A binder at this site has to cover nonpolar surface while also accommodating the charged side chains around it. The target, an effector-binding domain-containing protein, presents a helix and neighbouring loops in which alanine, proline and aromatic residues lie among acidic and basic ones. Burying the first group is generally favourable, whereas burying a charge without a partner is costly.

Target sequence: MRFHSDELTAVRRGHLVPEQLEDWVPSACAVVAEHLRHHGIAPTGYPFARWHPLPGGVIEAEAGFPVRAPIANTGEIEASSLPAGPVLAVWHTDPDEKLPLSYHAVQDWLETEEAVATGDSWEIYHDLPTCYRVGTRIEIVQPILFPTASPHRN

Starting design, a minibinder of 79 residues: MKKKYIKVLIMFEPNDYLVVEIDKNDPLLKELLELYKLFNERKYELEEGISDDVEEVNEIKEKIKEVIKKIDEKLKAEQ

This is the structural model for those sequences.
Amino acid sequence: MRFHSDELTAVRRGHLVPEQLEDWVPSACAVVAEHLRHHGIAPTGYPFARWHPLPGGVIEAEAGFPVRAPIANTGEIEASSLPAGPVLAVWHTDPDEKLPLSYHAVQDWLETEEAVATGDSWEIYHDLPTCYRVGTRIEIVQPILFPTASPHRN
Amino acid sequence: MKKKYIKVLIMFEPNDYLVVEIDKNDPLLKELLELYKLFNERKYELEEGISDDVEEVNEIKEKIKEVIKKIDEKLKAEQ
Repeated sequence: MRFHSDELTAVRRGHLVPEQLEDWVPSACAVVAEHLRHHGIAPTGYPFARWHPLPGGVIEAEAGFPVRAPIANTGEIEASSLPAGPVLAVWHTDPDEKLPLSYHAVQDWLETEEAVATGDSWEIYHDLPTCYRVGTRIEIVQPILFPTASPHRN
Repeated sequence: MKKKYIKVLIMFEPNDYLVVEIDKNDPLLKELLELYKLFNERKYELEEGISDDVEEVNEIKEKIKEVIKKIDEKLKAEQ
């Protein structure tokens, strides 16, 4: 568990179905990276994606890079941010292990620690190389709120 | 066959990356992705202390740059 500082980002957004994430995320990150390079903007970390499930099986997604200062919005690339506060970070490093098992570990931790998720998680891709997801090192970041300490323990 | 270009992000470090444009059916793409996978595996092993071979990681990085140079030269020749 760690504290995340408020973090500015440059992203491409999309409305898609879950099956599209594996192709969409690497493509979106490459588009953002090209934009930042063309404008002489250095990313401050590895690429990331964050998404929010909507009714009807649609996902509202963003993917891109953290940056030091707000970028100017275009029709394609937008300024965004990742929230400050306590976070749980879980590493997915086994290519044979299914990614949902890592999200189950997040949920198990929340239950055990009696912590509450405060927003959508995001994934940081430490070796995302291509137009498709190659997820050998993915950091899952879940913003949390620690419960008020209970005065009564049985 | 009609060429279909894609963009590929190759990141060595957050401030040391390249975006490569290549035909999705170009055999150089497979070579590039295999080298990049190897780079990430060896870099991970180095970071975890499983390996101490910094020179191997640098050699793979240089091979990746050589393949990217070939890709870029090929793309320029097509224009």

The binder meets the target with two strands, the loop between them and its first helix. All structures and outcomes here are computed predictions of the interface, and none is a measurement. Each mutant is made from, and compared with, the template, meaning the highest-ranking design so far. Substitutions always refer to the binder.

I6L+I10T+N15A ranks lower than the starting design. In the template, I6 on the first strand rests against target C131, while I10 grazes target P129 and loop residue N15 grazes target A42 and P43. The mutant cannot be placed reliably on the target, so its contacts are unknown and the loss cannot be assigned to any one substitution.

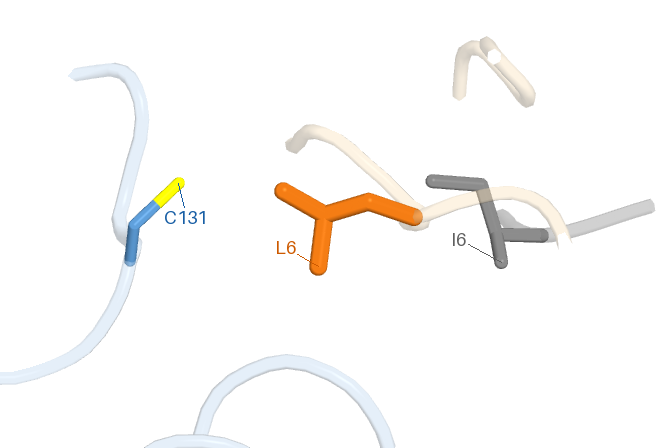
I6L beside target C131, with the old side chain in gray, the new one in orange and the target in blue, as in all the close-ups. The close-ups each come from a single predicted structure, whose polar contacts are dashed; the text counts only contacts that most of the models share.

E21H ranks higher and becomes the template. On the second strand, E21 has no lasting contact with the target, whereas histidine hydrogen bonds to target E34. The likely benefit is that an acid, which would repel that glutamate, gives way to a side chain able to donate a hydrogen bond to it.

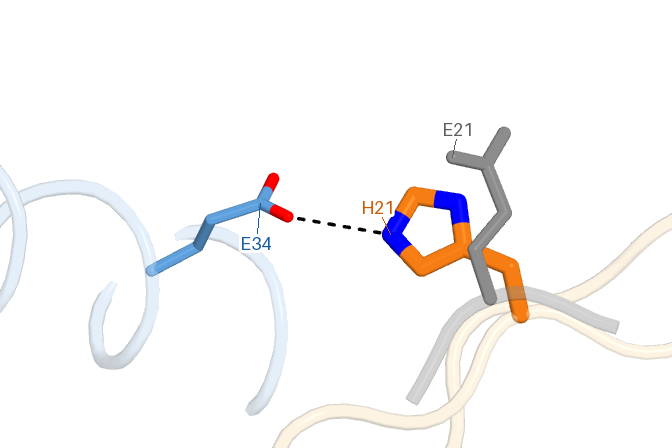
E21H with target E34.

H21Y ranks lower, and histidine stays. The template's hydrogen bond to target E34 has no counterpart to inspect, because the mutant's binding mode is uncertain. Tyrosine can also donate a hydrogen bond, but its longer reach may put the hydroxyl in the wrong place.

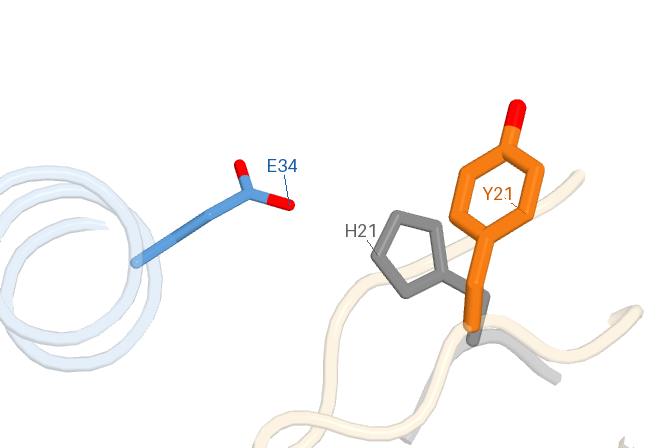
H21Y with target E34.

With Y17I+E34F+Y36H, the design ranks lower and has no dependable placement. In the template, Y17 on the second strand lies against target A33, R37 and P43 and hydrogen bonds to the backbone of the target helix. On the binder's first helix, Y36 touches target D127, and the binder's own E34 makes no consistent contact. Isoleucine lacks both the ring and the hydroxyl of Y17, which is a plausible cost, although the other substitutions could also be responsible.

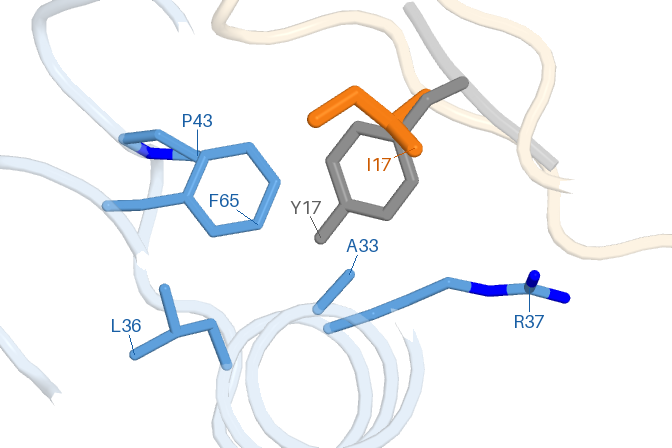
Y17I among target A33, L36, R37, P43 and F65.

L18Y ranks higher and is carried forward. Leucine at this second-strand position only brushes target R37, and tyrosine keeps no regular contact with the target. The contacts do not explain the gain.

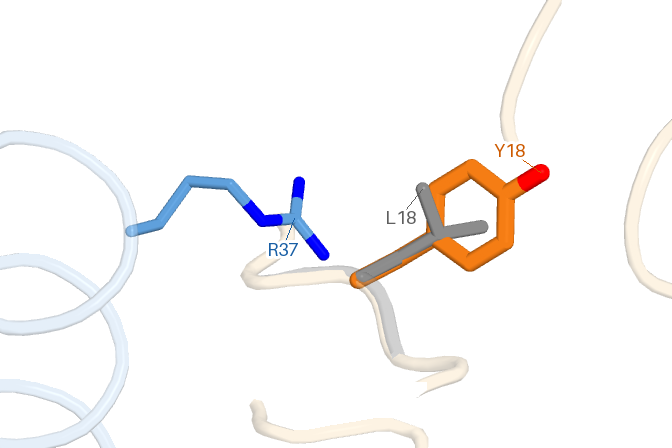
L18Y near target R37.

The P14A mutant ranks lower. Proline, in the loop between the strands, sits against target G45 and Y46, while alanine reaches only G45. A new hydrogen bond from binder N40 to the backbone of target D127 does not make up the difference. The proline ring probably both fits against the tyrosine and holds the loop in shape.

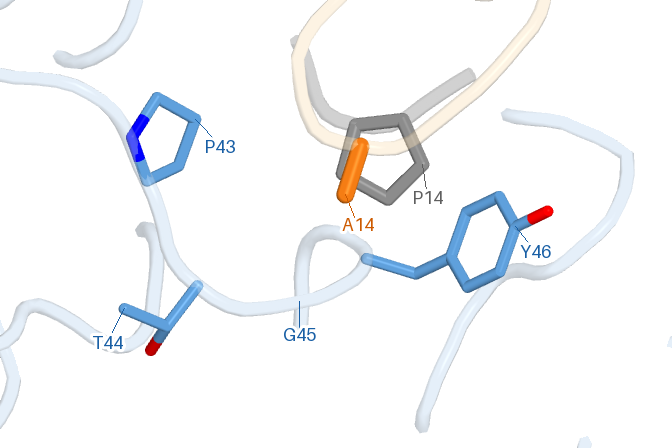
P14A beside target P43, T44, G45 and Y46.

L9F ranks far lower. From the first strand, L9 nestles among target A30, F65 and L128, and with phenylalanine the prediction no longer settles on a trustworthy arrangement. Both residues are hydrophobic, so the trouble is presumably shape: a broad, rigid ring may not fit the space that leucine occupies.

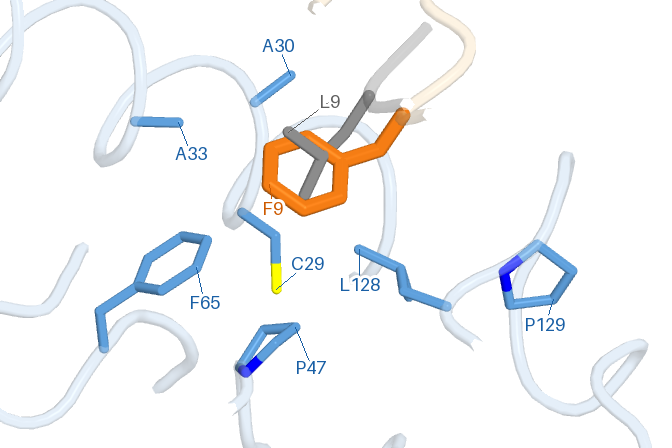
L9F among target C29, A30, A33, P47, F65, L128 and P129.

E48D ranks higher, giving a new template. On the first helix, E48 has no persistent partner on the target, but aspartate forms a salt bridge with target R137, which also pairs with binder E47. Since the charge is unchanged, the shorter side chain seems to hold its carboxylate in a better position for the arginine.

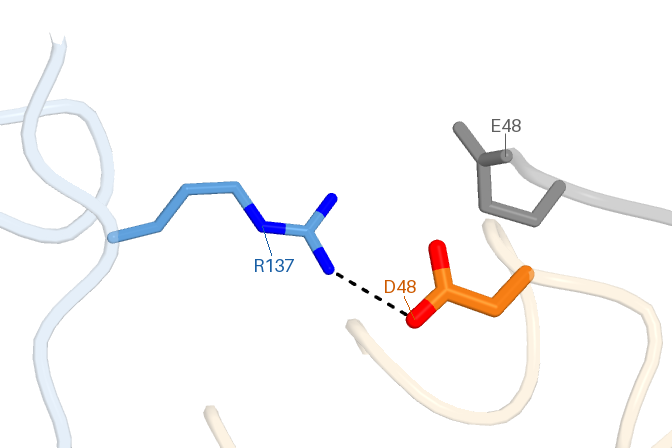
E48D with target R137.

For I10Y, the ranking is far lower. The first-strand isoleucine only skims target T130, whereas tyrosine lies against target P129. Elsewhere, binder Y36 exchanges its contact with target T130 for one with L128, and binder V19 loses touch with target A33. The larger residue appears to gain its own contact by disturbing the fit around it.

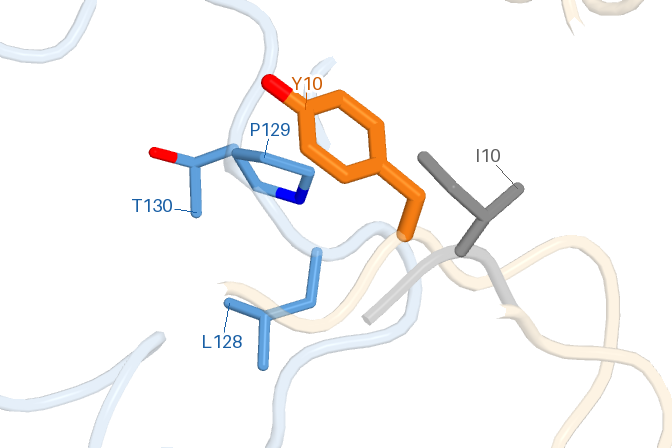
I10Y beside target L128, P129 and T130.

Y44F ranks higher and joins the template. On the first helix, Y44 contacts target D127 and R137 and hydrogen bonds to D127. Phenylalanine gives up that bond, keeps both neighbours and adds target H126. Meanwhile, binder K43 regains the hydrogen bond to target Y46 seen in the starting design, and binder Y36 loses contact with target T130. Removing the hydroxyl may let the ring and its helix settle more comfortably, which would outweigh the lost bond.

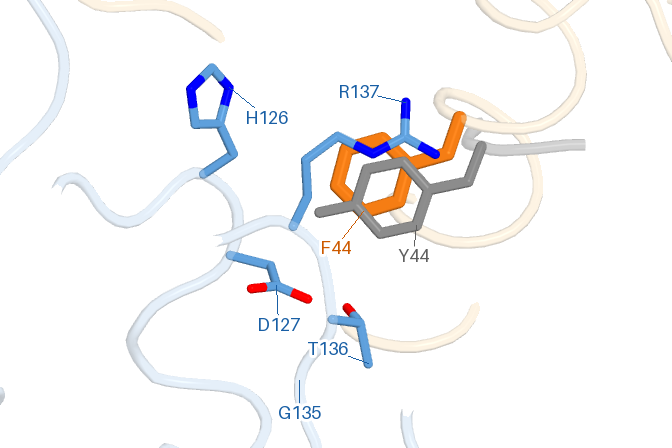
Y44F with target H126, D127, G135, T136 and R137.

P14L ranks far lower. Leucine keeps the loop's contacts with target G45 and Y46 and extends to T44, but the bond from binder K43 to target Y46 disappears. Touching more of the target is not enough here. As both a smaller and a larger residue rank below proline, its compact ring and constrained backbone are probably what suit this position.

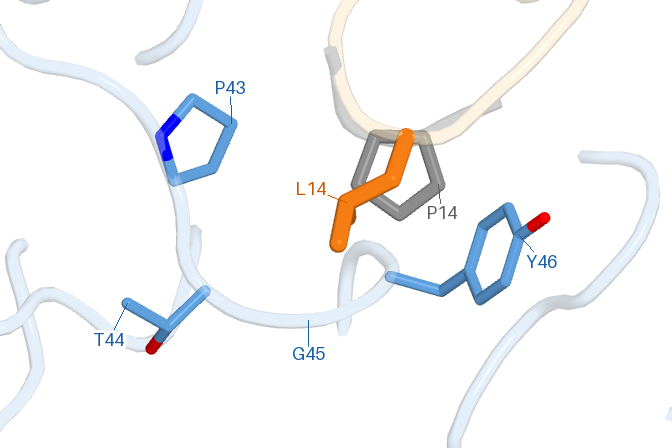
P14L beside target P43, T44, G45 and Y46.

V20P leaves the ranking about the same, and the template keeps valine. Neither residue at this second-strand position engages the target, although neighbouring binder V19 picks up a contact with target A30. Proline often disrupts strands, but the prediction shows no clear cost here.

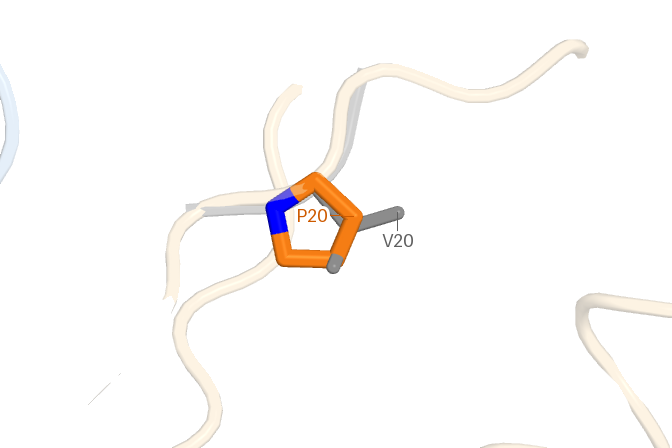
V20P, with no target residue close enough to be drawn.

K7Y ranks far lower. On the first strand, K7 lies along target E34 and forms a salt bridge with it. Tyrosine still touches the glutamate but cannot balance its charge. The hydrogen bond from binder H21 to that same glutamate is lost too, as is the contact of binder F44 with target H126. The lysine thus seems to support the surrounding interface as well as supplying a positive charge.

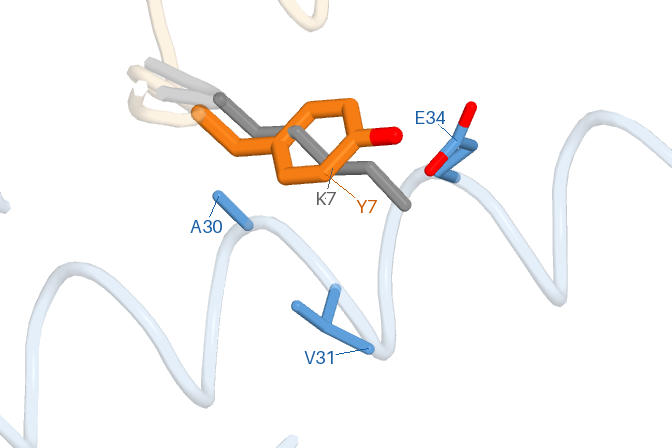
K7Y with target A30, V31 and E34.

E45A ranks about level with the template and is not kept. Although this first-helix position is next to binder F44, neither glutamate nor alanine makes a sustained contact with the target, which fits the lack of effect.

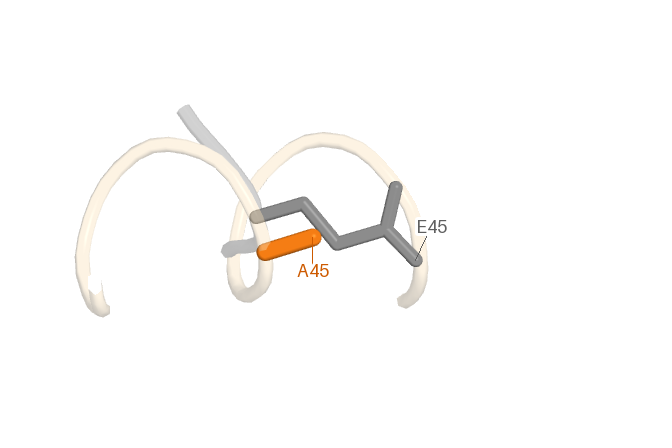
E45A, with no target residue near enough to be shown.

The M11E+K37F+F44H mutant ranks far lower, and its position on the target is unresolved. In the template, first-strand M11 lies against target Y46, P47 and F65. On the first helix, K37 touches target T130, and F44 meets target H126, D127 and R137. Putting a carboxylate into the methionine's nonpolar surroundings is a likely penalty, and histidine is a more polar ring than phenylalanine, but the separate effects cannot be told apart.

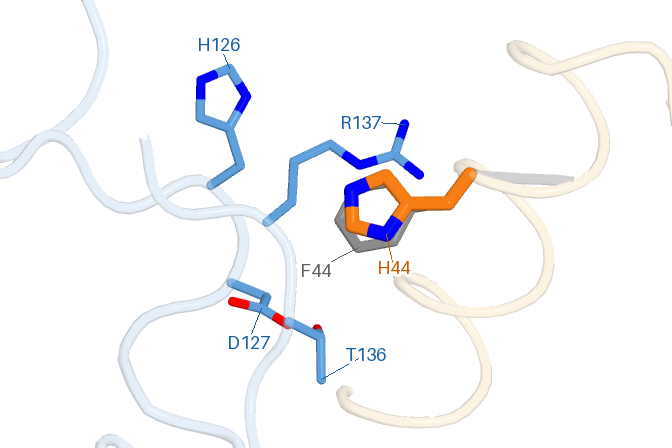
F44H with target H126, D127, T136 and R137, the mutant being laid onto the template's pose.

K43G ranks far lower. Lysine on the first helix hydrogen bonds to target Y46, and glycine has no side chain to take its place. The adjacent binder F44 also loses contact with target H126. Glycine tends to destabilise helices, so the cost may reflect a looser helix as well as the missing bond.

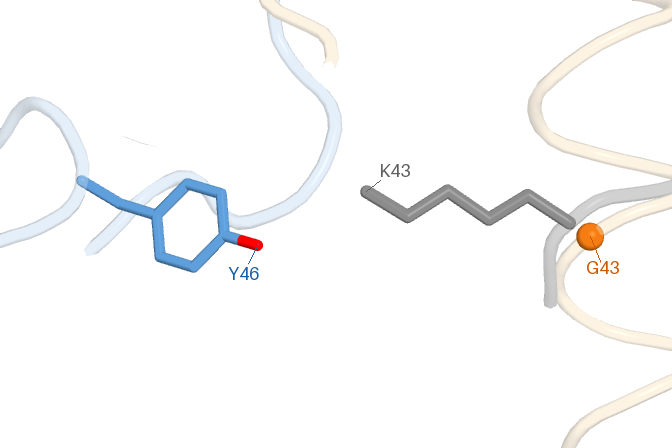
K43G with target Y46.

N15G+I64V+E66A ranks higher, and all three substitutions enter the template. Position 15 is in the loop between the strands, and positions 64 and 66 are on the second helix. None holds a contact with the target before or after, so the contacts offer no explanation. Glycine might ease the turn, but no substitution is tested alone.

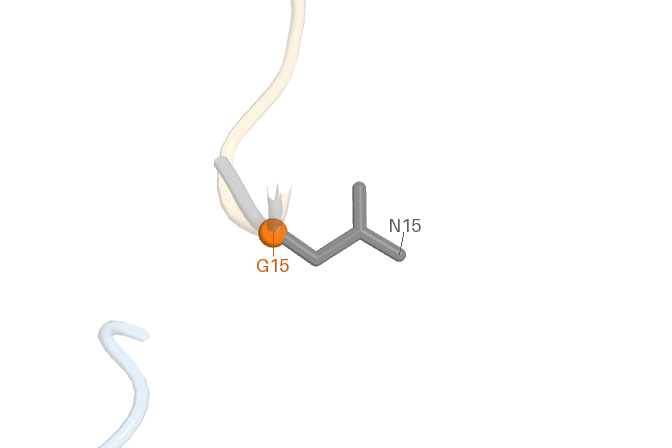
N15G, with no target residue close enough to be drawn.

V8L ranks lower. Valine on the first strand rests against target P129, whereas leucine contacts target T130 instead. The shorter, β-branched valine suits a strand and may fit this target loop more closely.

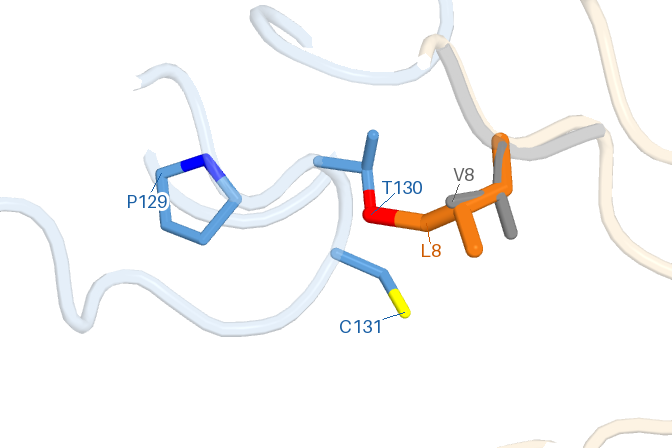
V8L beside target P129, T130 and C131.

The best design overall is the template carrying N15G+L18Y+E21H+Y44F+E48D+I64V+E66A. It ranks far higher than the starting design, and its interface is predicted with confidence.

Final sequence: MKKKYIKVLIMFEPGDYYVVHIDKNDPLLKELLELYKLFNERKFELEDGISDDVEEVNEIKEKVKAVIKKIDEKLKAEQ

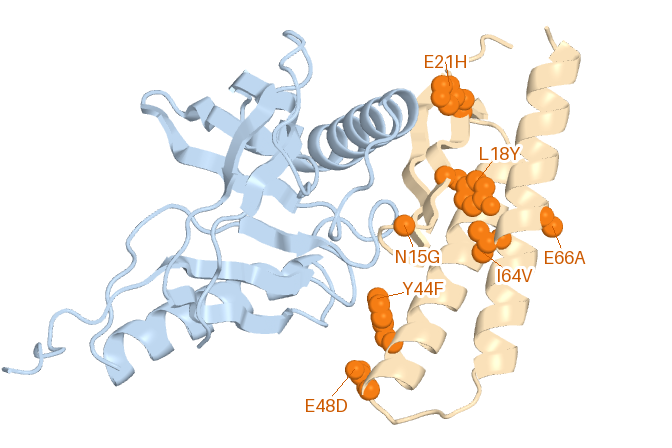
The whole final complex, with the target in pale blue, the binder in pale orange and the side chains that differ from the start as orange spheres.

The predictions favour a binder with a closely fitted nonpolar centre: V8 against target P129, L9 against target A30 and F65, and P14 against target G45 and Y46. Binder M11 covers target Y46, P47 and F65, while Y17 and V19 lie along the target helix and Y36 meets the loop from target D127 to P129. These four are supported by their modelled contacts, since none is substituted alone.

Around that centre, the predictions favour specific partners for the target's polar groups. Target E34 takes a positive charge from K7 and a hydrogen bond from H21, and target Y46 takes a hydrogen bond from K43. Target R137 pairs with the acids E47 and D48, with aspartate preferred to glutamate at position 48. Beside them, phenylalanine is preferred to tyrosine at binder position 44.

The changes to avoid, by these predictions, are larger side chains at binder positions 8, 9 and 10, tyrosine at 7 or 21, replacement of P14 and glycine at 43. An added contact is no sure sign of stronger predicted binding, especially when established contacts are lost elsewhere.